# A minibinder for a DUF402 domain-containing protein

The target is a DUF402 domain-containing protein.

Target sequence: MTYQRSQAKDHAYPIELPFWQAPNDDIVIKSKGDTLTAYCKIWYKPAKYSKFTGIFEFSNVWAMHFERNKQCAYYSHCDSDDFNSCYWVIPESSWLEQLVNERQSHFPNWQQYDRGDYWHYIIQSHSFYVEVIAKQIKISKKQLKGIF

Starting binder sequence: MKLVYLFSAELIDDKETFNVYKEIEENEYWFELTDENGKLLKRKIYDKKTGKLLKKEKFPKSQ

Nothing here has been measured: the structures and all effects on binding are a model's predictions.

## Aromatic side chains on the second and third strands

The first step, p.Phe18Lys in the binder's second strand, comes out behind the starting design in the prediction. Phe18 lies against the target's Ile15 and Glu16, whereas the lysine variant cannot be placed reliably on the target. A positive charge might seem a good match for Glu16, but the ring's nonpolar cover for Ile15 is probably worth more. Phenylalanine stays.

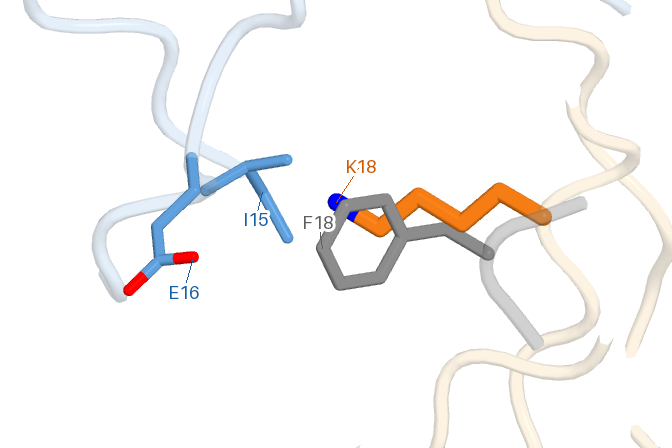
The p.Phe18Lys variant overlaid on the earlier pose, with the old side chain in gray, the new one in orange and the target's Ile15 and Glu16 in blue. Here and below, any dashes link polar atoms that lie close in one sampled model; only those that persist from model to model count as bonds in the text.

With p.Tyr29Glu, in the third strand, computed binding goes down. The binder's Tyr29 rests against the target's Tyr13 and Pro91 and forms a hydrogen bond with its Glu92. With glutamate, the arrangement of the complex becomes uncertain. The replacement removes an aromatic surface and would bring a negative charge near Glu92, and either could account for the decline. Tyrosine is retained.

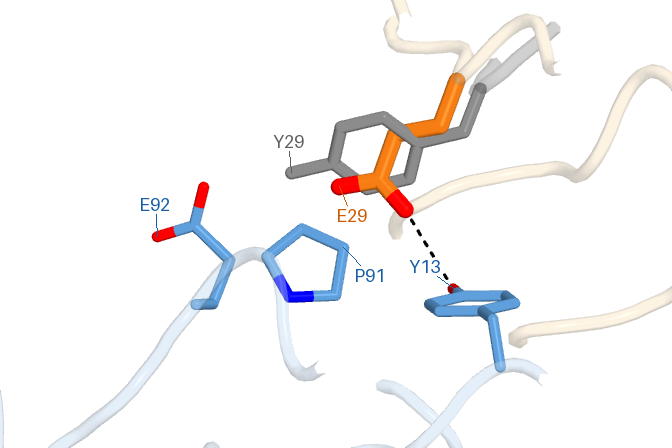
The p.Tyr29Glu replacement beside the target's Tyr13, Pro91 and Glu92.

## The loop after the first strand

The next step, p.Asp13Asn, comes out ahead in the prediction and gives the best design so far. In this binder loop, aspartate and asparagine both touch the target's Ser140 and form a hydrogen bond to the backbone of its Lys141. Elsewhere, a salt bridge between binder Lys44 and target Glu16 disappears. The contacts do not explain the gain, although a neutral amide may be less costly to draw out of water than a carboxylate.

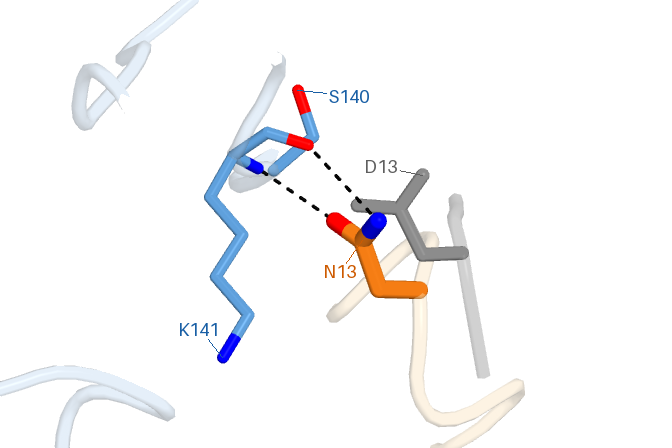
The p.Asp13Asn replacement with the target's Ser140 and Lys141.

One position earlier, p.Ile12Pro sends computed binding sharply down. The binder's Ile12 lies along the target's Lys138, Ile139 and Ser140, and its backbone is hydrogen-bonded to that of Ile139. The proline variant has no dependable placement. Proline lacks an amide hydrogen and restricts the shape of the chain, so it plausibly disrupts this backbone pairing. The replacement is dropped.

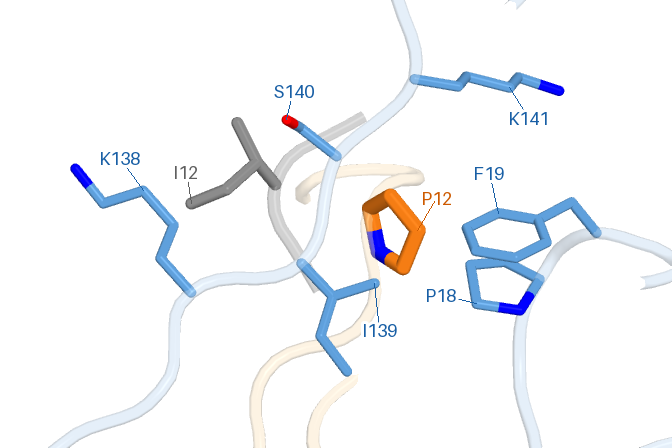
The p.Ile12Pro replacement among the target's Pro18, Phe19 and Lys138 to Lys141.

## The fourth strand and the loop beyond it

The loop replacement p.Gly51Tyr falls far behind the best design so far in the prediction. Binder Gly51 makes a hydrogen bond through its backbone to the target's His11; with tyrosine there, the model is unsure how the proteins meet. Glycine permits turns that strain other residues, and a large ring may distort the loop or simply find no room. Gly51 remains.

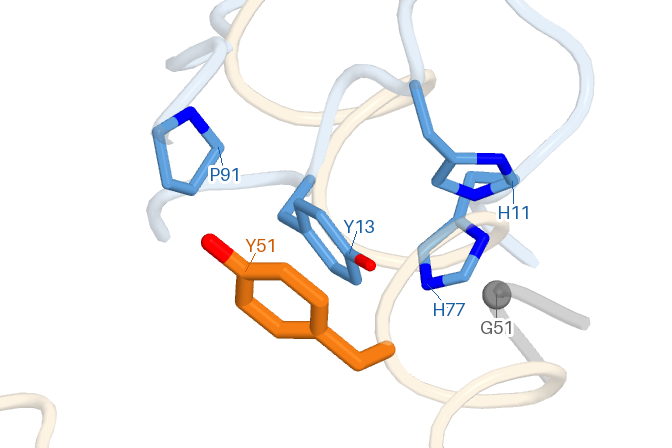
The p.Gly51Tyr variant overlaid on the earlier pose, near the target's His11, Tyr13, His77 and Pro91.

Computed binding drops steeply with p.Tyr46Gln, in the fourth strand. The binder's Tyr46 sits against the target's Tyr13 and Pro14, while the glutamine variant yields no trustworthy complex. Aromatic rings pair well with other aromatic rings and with proline. Glutamine can still form hydrogen bonds, but it lacks the broad face that this patch seems to need, and it is not kept.

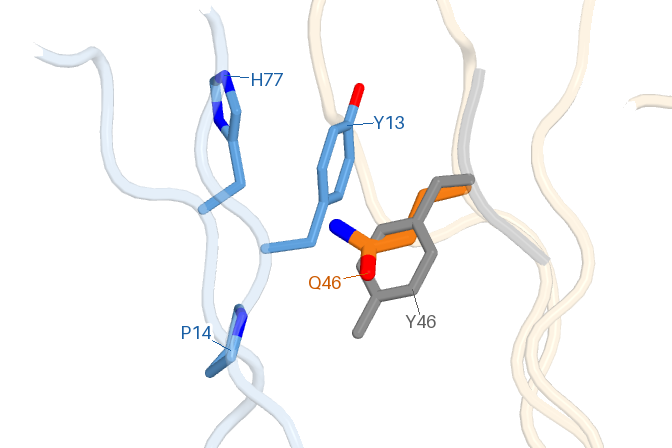
The p.Tyr46Gln replacement with the target's Tyr13, Pro14 and His77.

Back in the loop, p.Gly51Trp comes out far behind in the prediction. Where glycine offers its backbone to the target's His11, tryptophan leaves the binder without a well-defined position. Two large aromatic residues now give the same result, which fits either crowding or a need for glycine's flexibility without distinguishing between them. Glycine stays.

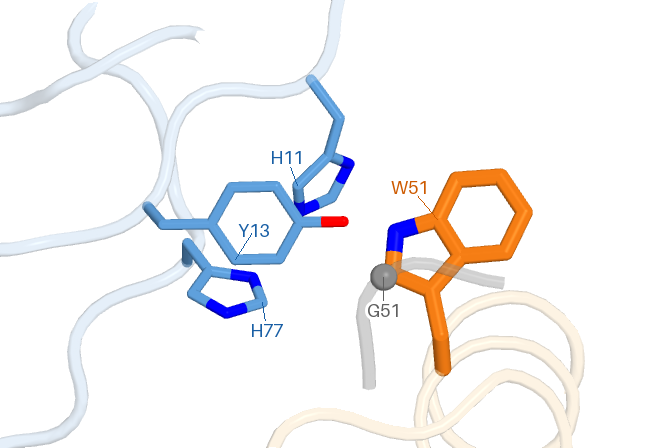
The p.Gly51Trp variant overlaid on the earlier pose, with the target's His11, Tyr13 and His77.

## The target surface around Pro18 and Ile15

With p.Asp14Glu, in the loop after the binder's first strand, computed binding goes up. Asp14 only grazes the target's Pro18, whereas Glu14 settles against it. The charge is unchanged, so the likely benefit is the additional methylene group, which gives more reach and a little nonpolar surface to lay on the proline ring. Glu14 joins Asn13 in the best design so far.

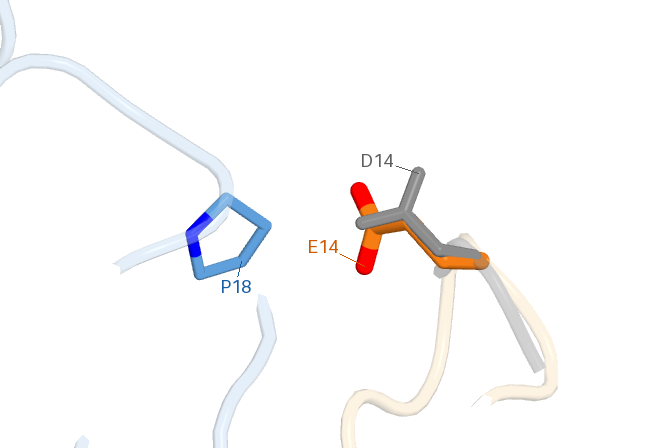
The p.Asp14Glu replacement next to the target's Pro18.

In the first strand, p.Leu11Ile puts the variant far behind in the prediction. Both side chains contact the target's Pro18 and Ile139, but nearby contacts suffer: binder Ile12 no longer packs against target Ile139, and binder Glu14 loses its hold on Pro18. Isoleucine branches closer to the backbone than leucine and may shift the adjoining loop, so equal size does not ensure an equal fit. Leu11 is kept.

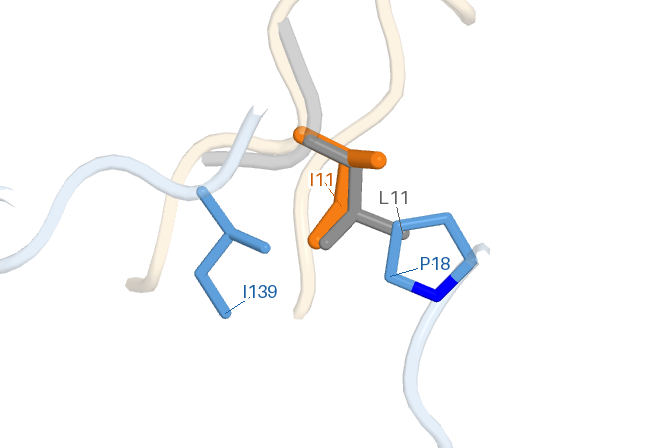
The p.Leu11Ile replacement with the target's Pro18 and Ile139.

The following step, p.Phe18Arg in the second strand, takes computed binding a long way down. Phenylalanine's contacts with the target's Ile15 and Glu16 give way to a complex that the model cannot settle. Like lysine, arginine could in principle pair with Glu16, yet neither substitutes for the ring. Together they suggest that this position depends on nonpolar packing, and Phe18 stays.

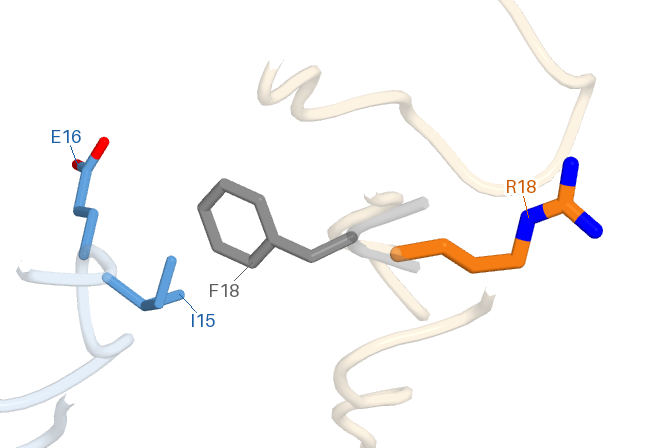
The p.Phe18Arg replacement beside the target's Ile15 and Glu16.

The first-strand replacement p.Ala9Ile comes out ahead in the prediction. Binder Ala9 scarcely reaches the target's Tyr87 and Ile137, while Ile9 nestles against its Ile15, Ile137 and Ile139. The larger aliphatic side chain, which also suits a strand, appears to fill a hydrophobic space. The gain comes even though binder Phe7 loses contact with target Tyr121 and binder Tyr29 loses its hydrogen bond to target Glu92. Ile9 is carried forward with Asn13 and Glu14.

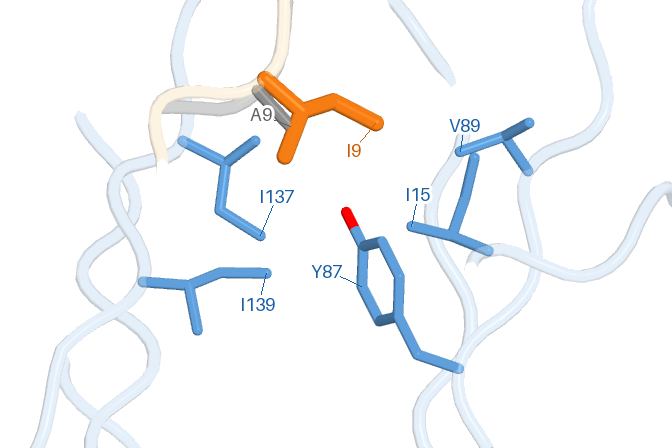
The p.Ala9Ile replacement among the target's Ile15, Tyr87, Val89, Ile137 and Ile139.

## Near the target's Tyr13 and Asp79

With p.Asp47Asn, in the fourth strand, computed binding holds about level. Either residue merely brushes the target's Tyr13, so the charge probably has little part in recognition. Binder Tyr46 loses its contact with target Pro14 at no evident cost, which hints that its packing against Tyr13 matters more. The best design so far keeps Asp47.

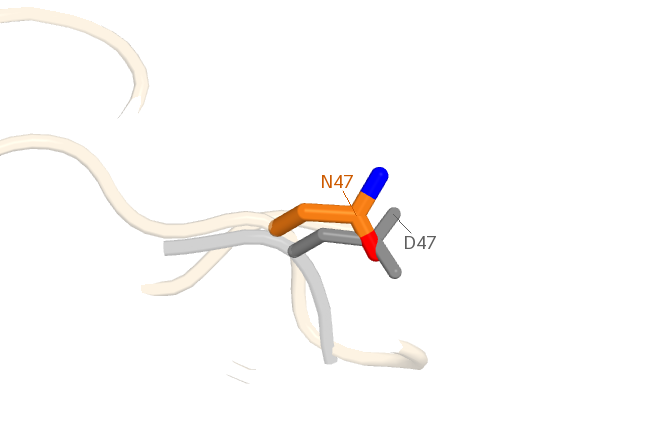
The p.Asp47Asn replacement, with no target residue near enough to be drawn.

In the loop that follows, p.Leu53Tyr comes out roughly even in the prediction. Binder Leu53 has only a glancing contact with the target's Asp79, and tyrosine skims Cys78 and Asp79 just as lightly. Binder Phe18 meanwhile stops touching target Glu16. The added ring apparently finds no surface to rest on, and leucine is retained.

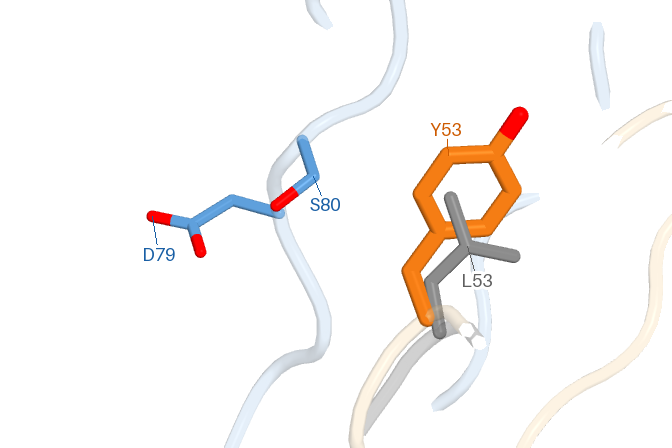
The p.Leu53Tyr replacement near the target's Asp79 and Ser80.

## Along the target strand from Ile137 to Ser140

Computed binding goes down markedly with p.Ile9Tyr. Tyrosine reaches the same target residues as isoleucine: Ile15, Ile137 and Ile139. Binder Phe7 even regains target Tyr121, and binder Tyr29 its hydrogen bond to target Glu92, but binder Phe18 loses target Ile15. A long, rigid ring with a polar tip may fit this aliphatic site poorly and displace its neighbor. Alanine seems too small here and tyrosine too large, and Ile9 stays.

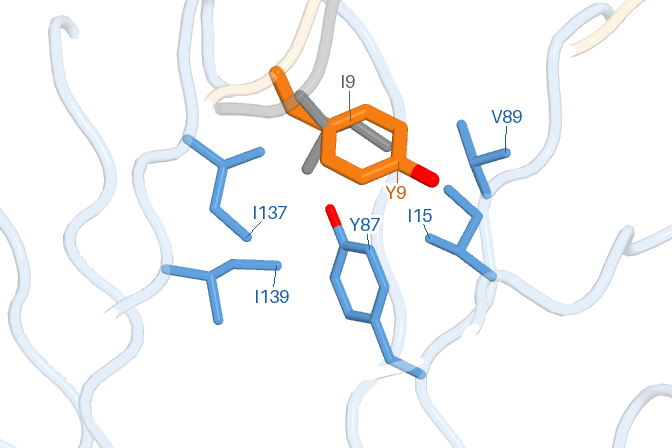
The p.Ile9Tyr replacement among the target's Ile15, Tyr87, Val89, Ile137 and Ile139.

In the adjoining loop, p.Ile12Leu leaves computed binding essentially unchanged. Leucine keeps the contacts with the target's Lys138 and Ser140 and the backbone hydrogen bond to Ile139, though it no longer packs against that residue. Elsewhere, binder Phe7 recovers target Tyr121, and binder Lys44 its salt bridge to target Glu16. Set beside the proline result, this suggests that backbone pairing matters more here than side-chain branching. Ile12 remains.

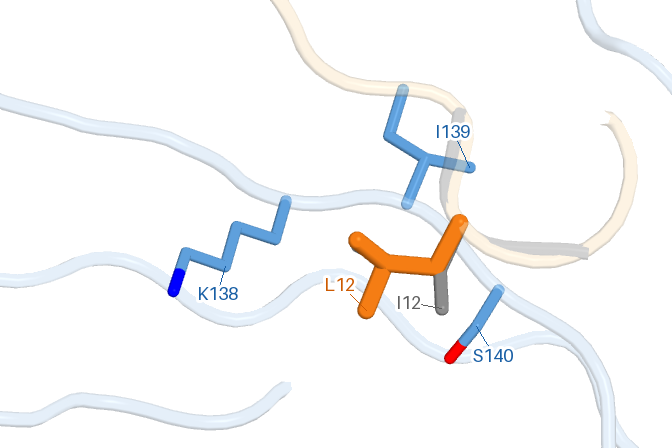
The p.Ile12Leu replacement along the target's Lys138, Ile139 and Ser140.

At the same position, p.Ile12Met comes out on a par with the best design so far in the prediction. Methionine reproduces isoleucine's contacts with the target's Lys138, Ile139 and Ser140, including the backbone hydrogen bond. The site appears to accept nonpolar side chains of similar size as long as the main chain can pair. With no clear advantage, the replacement is not carried forward.

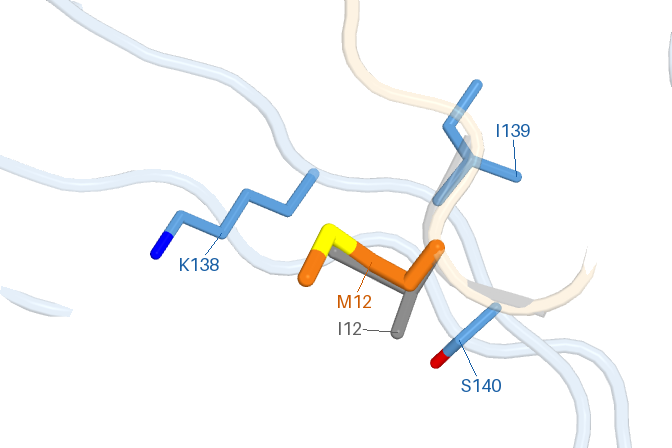
The p.Ile12Met replacement along the target's Lys138, Ile139 and Ser140.

## The interface as a whole

The best design overall combines p.Ala9Ile, p.Asp13Asn and p.Asp14Glu. It comes out far ahead of the starting design in the prediction, and its interface is modelled with confidence.

Final binder sequence: MKLVYLFSIELINEKETFNVYKEIEENEYWFELTDENGKLLKRKIYDKKTGKLLKKEKFPKSQ

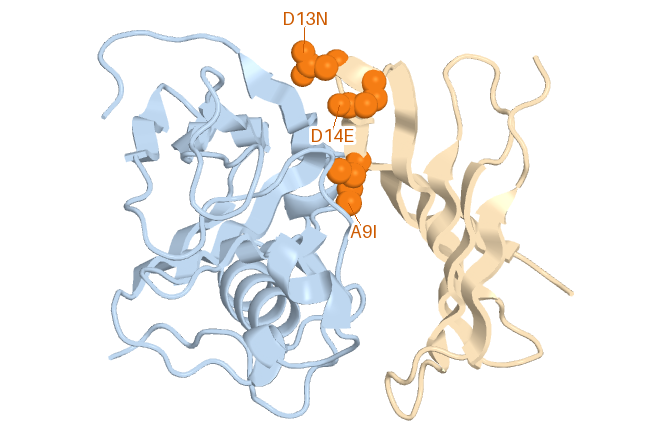
The whole final complex, with the target in pale blue, the binder in pale orange and the side chains that differ from the start as orange spheres.

The predictions favor a binder that pairs its backbone with the target's Ile139, through binder Glu10 and Ile12, and supports that pairing with closely fitted nonpolar side chains. Among the residues tried, position 9 does best with isoleucine against the target's isoleucine cluster, and position 11 with leucine against Pro18 and Ile139. Position 12 accepts isoleucine, leucine or methionine. In the same loop, neutral asparagine is preferred to aspartate at 13, and the longer glutamate at 14.

They also favor aromatic rings over the target's Tyr13 to Glu16, supplied by binder Phe18, Tyr29 and Tyr46. Other modelled contacts are untested by replacement. Binder Leu6 and Phe7 lie against target Trp119, and binder Phe31 against target Tyr13, Ile15 and Val89, while binder Lys42 and Lys48 form salt bridges with target Glu16 and Glu92, respectively.

The replacements at the binder's peripheral positions 47 and 53 make little predicted difference. The choices to avoid, on these predictions, are charged or polar substitutes for the rings at 18, 29 and 46, bulky aromatic residues at 9 or in place of Gly51, branching next to the backbone at 11, and proline at 12.